Scientist: A protein that grips single-stranded DNA typically offers a mix of charged, polar and aromatic groups. How does a small helical binder match such a surface? Our target is the single-stranded DNA-binding protein from the Parcubacteria group.

Target sequence: MILLSNLIITFMNKAQLIGNLTKDVELRNTQSGKIVGGVTLATNKTITDQAGNKNKQATFHNLVIWNKAAEILAQYAHKGSKIYVEGEISNRSYDKPDGTKGYVSEIIVQEFEFLDGKAPDGAEPRETTAAPRTAAAAPKKPVGESEQSGTEEISVKNIPF

Starting binder, 63 residues: QHHSSYEDAIEEYNARNNAFRFGYAEVMDNGEGKSKKQLNREFWALVRKYMAEYRAKRAARRQ

This is the structural model for those sequences.
Amino acid sequence: MILLSNLIITFMNKAQLIGNLTKDVELRNTQSGKIVGGVTLATNKTITDQAGNKNKQATFHNLVIWNKAAEILAQYAHKGSKIYVEGEISNRSYDKPDGTKGYVSEIIVQEFEFLDGKAPDGAEPRETTAAPRTAAAAPKKPVGESEQSGTEEISVKNIPF
Amino acid sequence: QHHSSYEDAIEEYNARNNAFRFGYAEVMDNGEGKSKKQLNREFWALVRKYMAEYRAKRAARRQ
């Protein structure tokens, strides 16, 4: 029973969202040579007013995506794309010139999935968590039989912070 | 000119959000060993740089 009392205190910081991109993903290179992607995700909630009318309330989420995941998201998603996003909430402050604090809330994306029913160009894929099937390879990379030359694992889980 | 003034304000607001996002990403990527005060200075310098880039691009489009 000492093992239970010796369990590592596991902190959890996870957001899960399904929404639409408000614009195309923008990419920049950092000074260290990493790639960072930025985009805003809109999620909606249906609200019924007292007259029984249904209205949508939008919430906007700042997404940050790193490295290979950023490239893949930018390549296959566009304004209006519906995606599932899973990541870590990053709440930060900064000092404003007037001496007060400003706050920023972002989601550091760890995983994402395309939910439009067509993640890459072409056929309707099943819900696989792996890279998009050969649909991404058919027009993009005319490599022989395998995609091994580009088969590094595509995941946002190991984004350096 | 009325609508363009309103639309310009929204476009600038969105550009500022991106400047904040990328400025913060850069500072966090390069923040090892730096004090909070130094990181805050670098953050604002990047935000100003990115906004200047945006405004220069916008001015070029409006010619």
């Amino acid at each position: 029973m000492i093992l239970l009392s010796n369990l590592i205190i596991t902190f959890m910081n996870k957001a899960q969202l399904i929404g639409n991109l408000t614009k195309d993903v923008e990419l920049r290179n950092t000074q260290s040579g990493k790639i960072v992607g930025g985009v805003t995700l809109a999620t909606n909630k249906t609200i019924t007013d007292q007259a029984g009318n249904k209205n949508k309330q939008a919430t906007f989420h700042n997404l940050v995506i790193w490295n290979k995941a950023a490239e893949i998201l930018a390549q296959y998603a566009h304004k209006g794309s519906k995606i599932y996003v899973e990541g870590e909430i990053s709440n930060r402050s900064y000092d404003k010139p007037d001496g007060t604090k400003g706050y920023v809330s972002e989601i550091i994306v760890q995983e994402f999935e395309f939910l439009d029913g067509k993640a890459p160009d072409g056929a309707e894929p099943r819900e696989t968590t792996a890279a998009p099937r050969t649909a991404a390879a058919a027009p993009k990379k005319p490599v022989g039989e395998s995609e091994q030359s580009g088969t590094e694992e595509i995941s946002v889980k190991n984004i350096p912070f | 000119q009325h609508h363009s003034s309103y639309e310009d304000a929204i476009e600038e607001y969105n550009a500022r959000n991106n400047a904040f996002r990328f400025g913060y990403a850069e500072v966090m990527d390069n923040g090892e060993g730096k004090s909070k005060k130094q990181l805050n200075r670098e953050f604002w310098a990047l935000v100003r740089k990115y906004m200047a880039e945006y405004r220069a691009k916008r001015a070029a489009r409006r010619q």

Colleague: All structures and binding changes here come from prediction, with nothing measured in the lab. Each candidate carries swaps in the binder and is compared with the template, the best design so far.

Scientist: Take p.Phe22Ile, p.Asp29Ser and p.Tyr50Trp together. Phe22 lies against target Glu26, Arg28 and Val36 to Gly38. Asp29 hydrogen-bonds to target Thr30 and Ser32 and pairs with Lys34, while Tyr50 rests on target Arg28. Harmful or helpful?

Colleague: Very harmful in the prediction, with no reliable docking. Three contact points change at once, so the blame cannot be assigned.

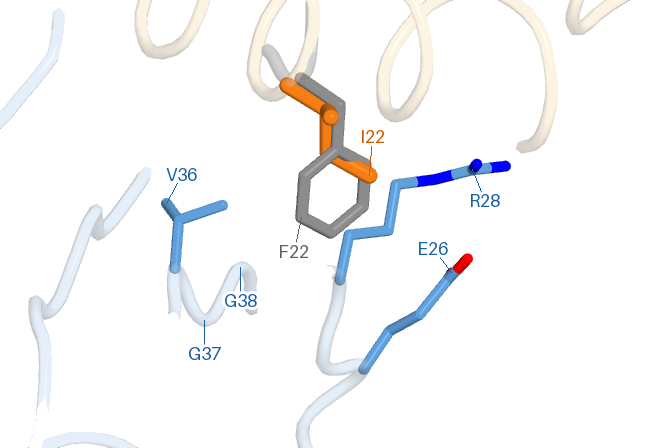
The p.Phe22Ile site overlaid on the template's pose, with the old side chain gray, the new one orange, and target Glu26, Arg28 and Val36 to Gly38 blue. The close-ups each come from a single predicted structure, whose polar contacts are dashed; a bond that most other predictions lack is treated as absent in the text.

Scientist: For p.Asp29Pro alone, replacing that same aspartate at the end of the first helix, which way does predicted binding move?

Colleague: Sharply downward, and the placement becomes uncertain. Proline cannot supply those hydrogen bonds or the charge, and may distort the helix.

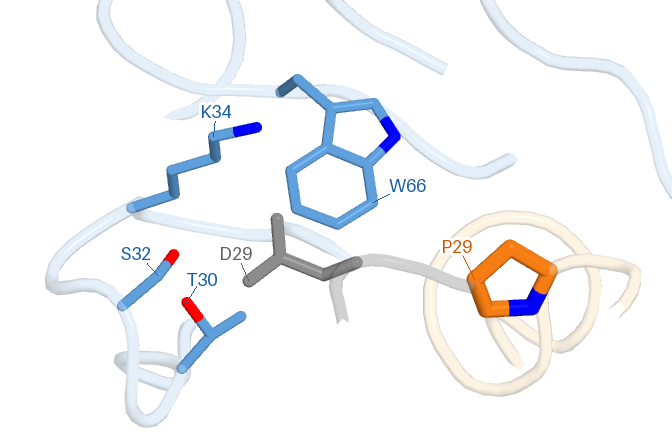
The p.Asp29Pro swap overlaid near target Thr30, Ser32, Lys34 and Trp66.

Scientist: In the first helix, Tyr6 and Asn14 make no lasting contact, while Glu26 touches target Thr30 and bonds to the Gln31 backbone. Do p.Tyr6Glu, p.Asn14Ala and p.Glu26Met make a weaker binder?

Colleague: No, a stronger one by prediction, and this becomes the template. The binder shifts, Met26 lies along target Arg28, Asn29 and Thr30, and its Phe20 backbone bonds to target Arg92. Positions 6 and 14 still lack steady partners. Methionine's nonpolar reach plausibly helps, but the swaps share the credit.

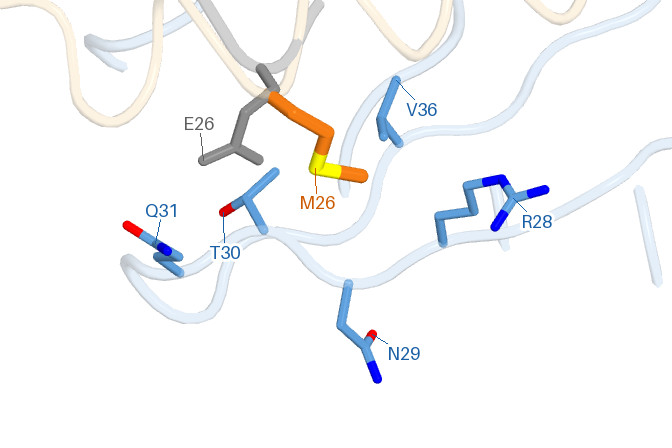
The p.Glu26Met swap with target Arg28, Asn29, Thr30 and Gln31.

Scientist: Tyr24, within the first helix, leans on target Arg92. Does p.Tyr24Pro help or harm?

Colleague: It harms the modelled complex badly, leaving no dependable pose. Proline removes the aromatic ring and a backbone hydrogen bond, probably kinking the main binding helix.

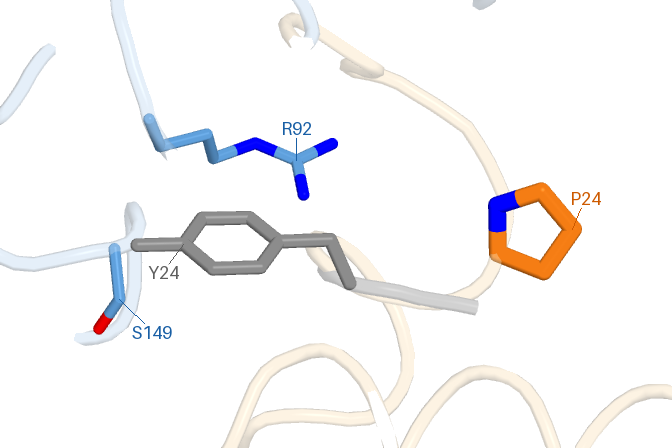
The p.Tyr24Pro swap overlaid near target Arg92 and Ser149.

Scientist: Arg21 bonds to target Thr40 and Asn62 and touches Gly38, Val39 and Val64. Phe22 covers the strands beside it, and Phe43 meets target Tyr94. Which direction for p.Arg21Asn, p.Phe22Gly and p.Phe43Ala?

Colleague: Predicted binding falls steeply, with no convincing arrangement. Shrinking three large side chains likely hollows out the interface, though their separate costs are unknown.

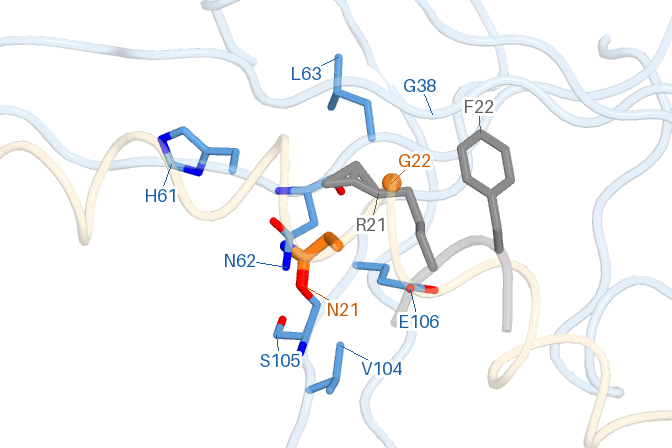
The p.Arg21Asn and p.Phe22Gly swaps overlaid near target Gly38, Asn62, Val104 and Glu106.

Scientist: Does p.Arg21Trp alone, at that same contact with target Thr40 and Asn62, weaken binding?

Colleague: Yes, greatly, in the prediction, and the docking is unreliable. Bulk alone seems no substitute for arginine's flexible chain and charged, hydrogen-bonding tip.

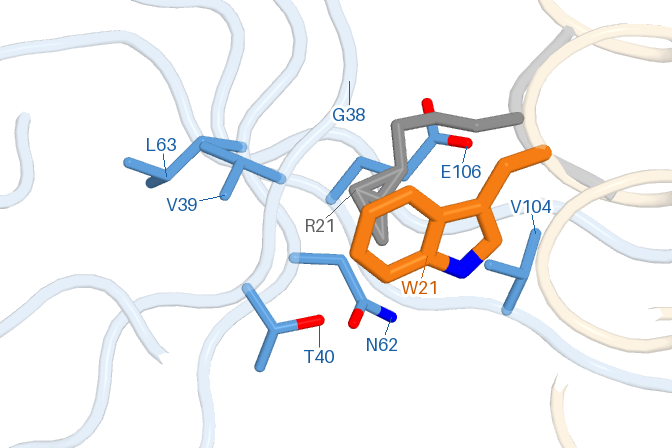
The p.Arg21Trp swap with target Gly38, Thr40, Asn62 and Glu106.

Scientist: Glu11, early in the first helix, has no steady partner. Is p.Glu11Asp harmful or helpful?

Colleague: Helpful, by prediction, so it joins the template. The pose adjusts and Asp11 just grazes target Lys23. The charges are complementary, but so faint a contact hardly explains the gain.

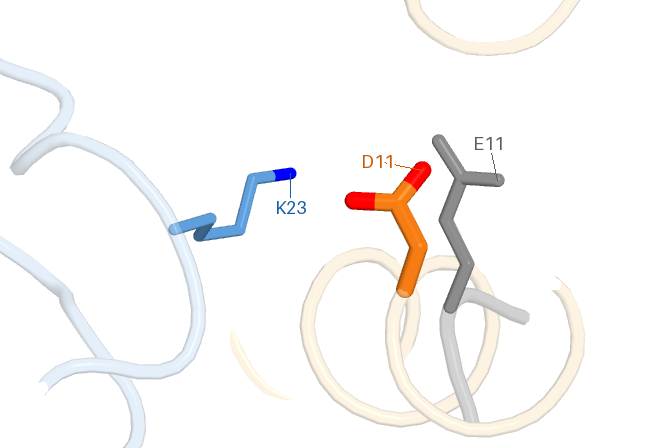
The p.Glu11Asp swap with target Lys23.

Scientist: Asn17 hydrogen-bonds to target Asn62. In the second helix, Lys36 sits near the like-charged target Lys101, and Tyr50 rests on target Arg28. Where do p.Asn17Ser, p.Lys36Glu and p.Tyr50Ala take binding?

Colleague: Far downward in the model, with no trustworthy placement. Any relief of repulsion may be outweighed by shortening two contacting side chains, but the effects are entangled.

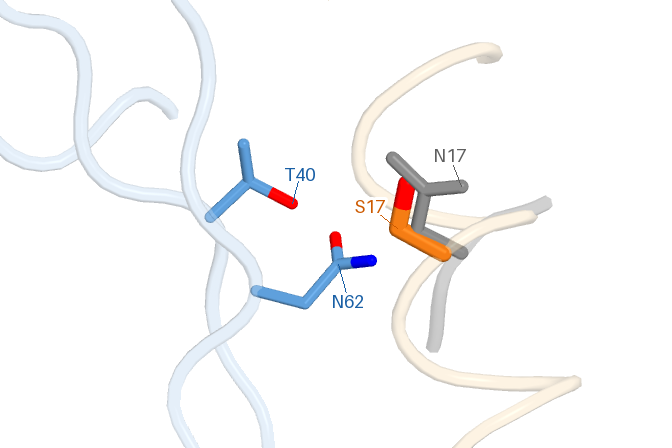
The p.Asn17Ser swap overlaid near target Thr40 and Asn62.

Scientist: Ala14 now touches target Lys23, Arg21 meets target Val64 and forms a salt bridge with Glu106, and Asp29 bonds to the target's Thr30 to Ser32 stretch. Is the binder weaker with p.Ala14Gln, p.Arg21Tyr and p.Asp29Asn?

Colleague: Yes, predicted to be much weaker, without a settled pose. Losing arginine's charge would fit the tryptophan result, although either companion swap could contribute.

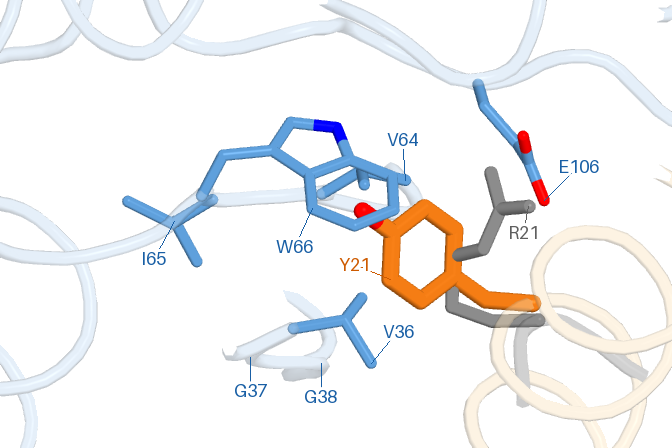
The p.Arg21Tyr swap overlaid near target Val36, Val64, Trp66 and Glu106.

Scientist: Asn18 bonds to the backbone of target Gly38 and Val39, the loop residue Asn30 bonds to target Gln31, and Tyr50 still meets target Arg28. Do p.Asn18Phe, p.Asn30Thr and p.Tyr50Asp help or harm?

Colleague: They are strongly harmful in the prediction, and no clear docking emerges. Phenylalanine's ring cannot make those hydrogen bonds and may crowd the strand, but that is one suspect among three.

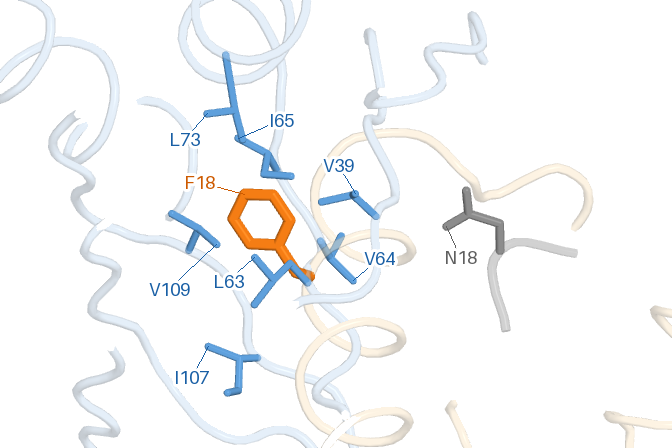
The p.Asn18Phe swap overlaid near target Val39, Leu63, Val64 and Ile65.

Scientist: Asn17, in the first helix, touches and bonds to target Asn62. What direction does p.Asn17His give?

Colleague: Strongly upward for predicted binding, and it enters the template. His17 stays against target Asn62 and adds a hydrogen bond to Glu106. As the binder resettles, Arg21 gains target Val36 and Asp29 presses on Ser32, while Phe22 leaves Gly38 and Asn40 releases Asp95. The ring probably suits this polar spot by providing both a packing surface and a hydrogen donor.

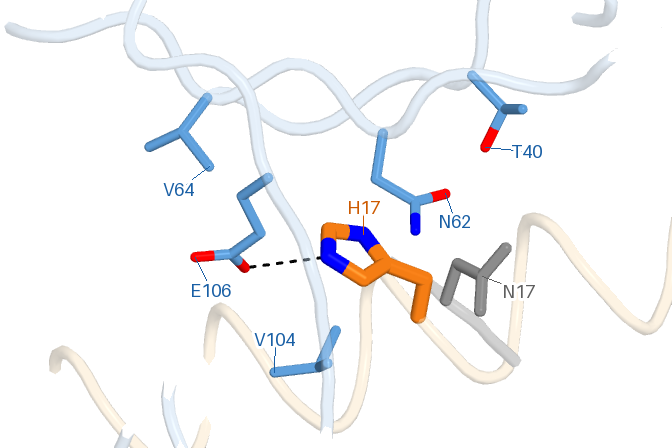
The p.Asn17His swap with target Thr40, Asn62 and Glu106.

Scientist: Does p.Asn30Thr by itself, changing the loop residue bonded to target Gln31, weaken the binder?

Colleague: Yes, the model has it weaker. Thr30 of the binder touches target Gln31 without the hydrogen bond. The shifted pose adds contacts with target Phe60, Asn62 and Gly38, but these apparently fail to compensate. Asparagine's amide may simply reach better.

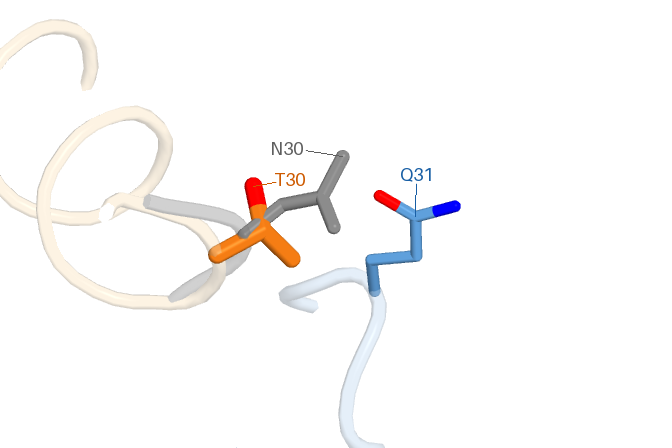
The p.Asn30Thr swap with target Gln31.

Scientist: Phe22 covers target Glu26, Arg28, Val36 and Gly37. Is p.Phe22Trp helpful or harmful?

Colleague: Very harmful, as predicted. Trp22 keeps only target Glu26 and Arg28. The binder moves, restoring Asn40's contact with target Asp95 but breaking Asn18's bonds to the target backbone. The larger ring likely props the helix away from the strands.

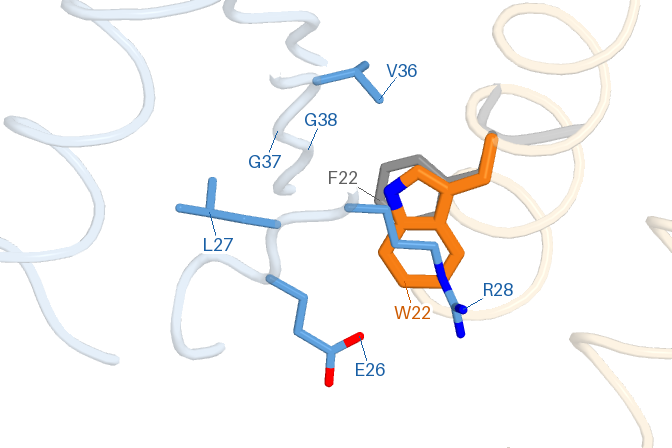
The p.Phe22Trp swap with target Glu26, Arg28, Val36 and Gly37.

Scientist: Phe43, in the second helix, no longer has a steady target contact. Which way does p.Phe43Glu move binding?

Colleague: Steeply down in the prediction, with the pose left in doubt. Target contacts do not explain this. Perhaps the ring holds the binder's helices together, and a charge disrupts that packing.

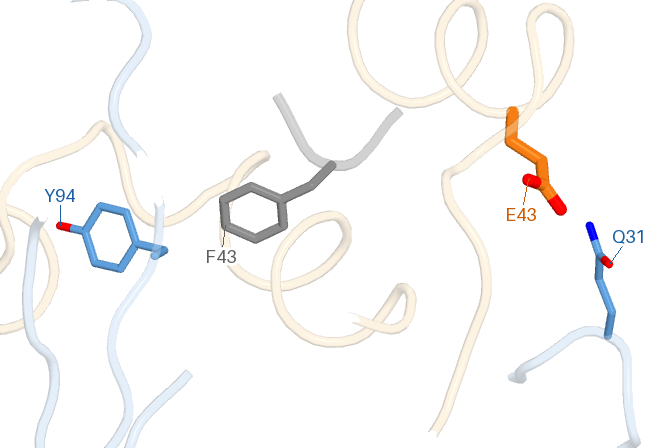
The p.Phe43Glu swap overlaid near target Gln31 and Tyr94.

Scientist: Lys36 also lacks a steady partner now. Does p.Lys36Tyr make a weaker binder?

Colleague: Yes, far weaker by prediction. Tyr36 gains a hydrogen bond to target Asp95, but the binder shifts, Ile10 leaves target Thr22, and Asn18 loses its bonds to the target backbone. A new contact at the edge seems to cost more valuable ones elsewhere.

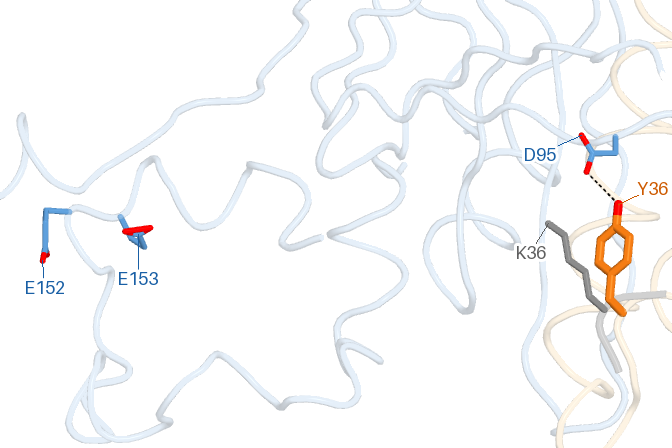
The p.Lys36Tyr swap with target Asp95, Glu152 and Glu153.

Scientist: Tyr13, in the first helix, hydrogen-bonds to target Asn62. Does p.Tyr13Met harm or help?

Colleague: It harms the predicted complex. Met13 settles against target Phe60 in an altered pose, and that nonpolar contact apparently does not repay the lost hydroxyl bond.

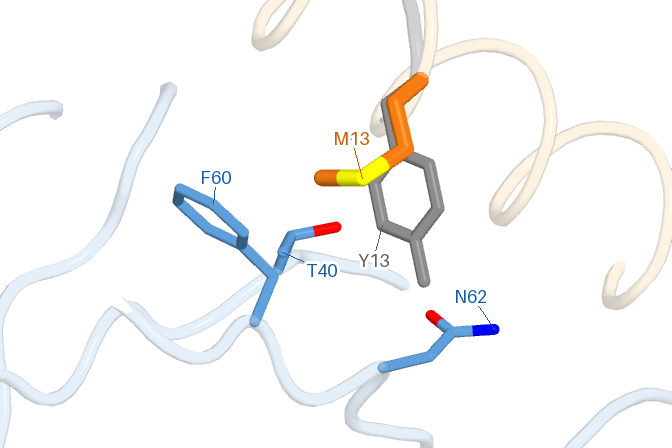
The p.Tyr13Met swap with target Thr40, Phe60 and Asn62.

Scientist: Met26 lies along target Arg28, Asn29 and Thr30. What is the direction for p.Met26Ser?

Colleague: Sharply downward in the model, with no secure placement. Serine is probably too short to cover that stretch, which both methionine and the original glutamate can reach.

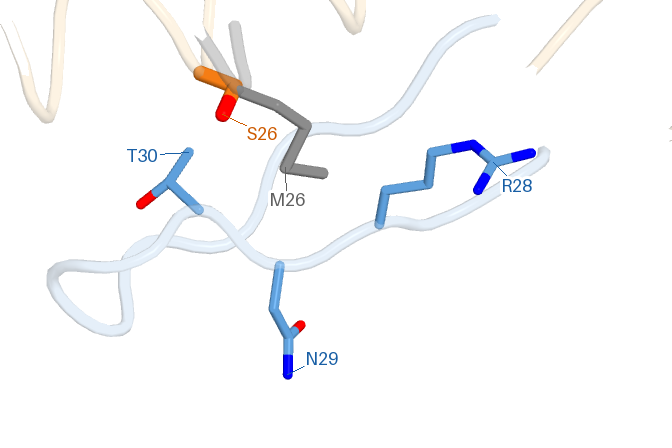
The p.Met26Ser swap overlaid near target Arg28, Asn29 and Thr30.

Scientist: Does p.Lys36Arg, again replacing that unpartnered lysine, weaken binding?

Colleague: No, predicted binding is about unchanged, and the template keeps lysine. In a shifted pose, Arg36 forms a salt bridge with target Asp95 but approaches the positive Lys101, so attraction and repulsion may cancel. This position seems to tolerate a flexible positive chain better than tyrosine's ring.

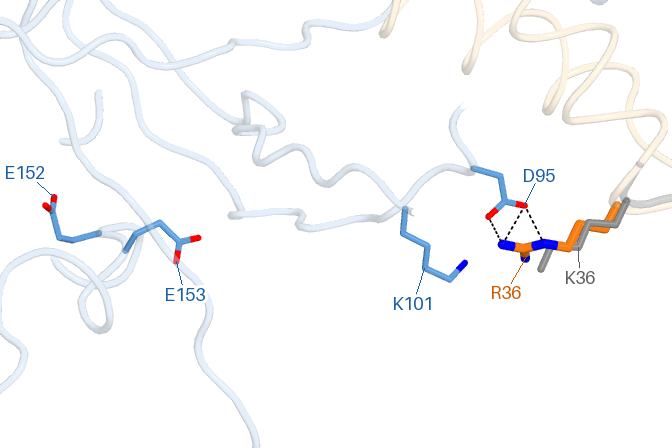
The p.Lys36Arg swap with target Asp95 and Lys101.

Scientist: Which design is best overall?

Colleague: The one carrying p.Tyr6Glu, p.Glu11Asp, p.Asn14Ala, p.Asn17His and p.Glu26Met. Its predicted binding is far better than the starting design's, and its modelled interface is confident.

Final sequence: QHHSSEEDAIDEYAARHNAFRFGYAMVMDNGEGKSKKQLNREFWALVRKYMAEYRAKRAARRQ

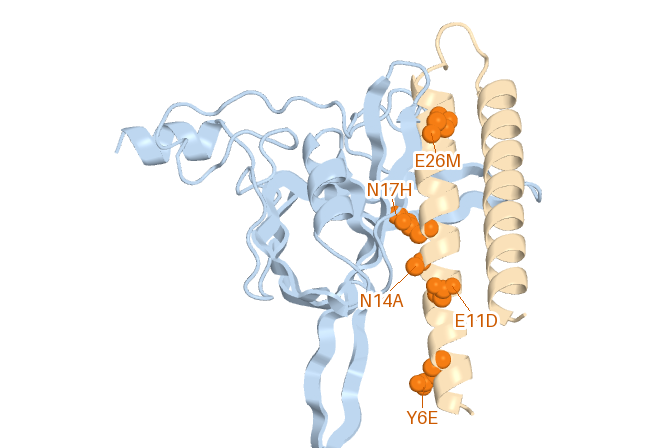
The whole final complex, with the target pale blue, the binder pale orange, and side chains that differ from the start as orange spheres.

Scientist: So what does this target want from a binder?

Colleague: The predictions favor an unbroken first helix laid across its strands. At the polar center, binder Tyr13 and His17 donate or share hydrogen bonds with target Asn62 and Glu106, Arg21 pairs with Glu106, and Asn18 bonds to the Gly38 and Val39 backbone. Beside them, position 22 favors phenylalanine's flat, moderate ring over target Val36 and Gly37, and position 26 a long chain such as methionine along target Arg28 to Thr30.

At one end, binder Asp11 pairs with target Lys23. At the other, Asp29 and Asn30 hold the target's Thr30 to Lys34 stretch through polar contacts. Binder Phe20 and Trp44 rest on target Tyr94, Tyr24 on Arg92, and Tyr50 and Glu53 meet Arg28, though most of these are not tested singly.

The predictions argue against proline in the first helix, tryptophan at 21 or 22, serine at 26, tyrosine at 36 and an acid at 43. They also disfavor trading the hydrogen bonds at 13 and 30 for packing alone.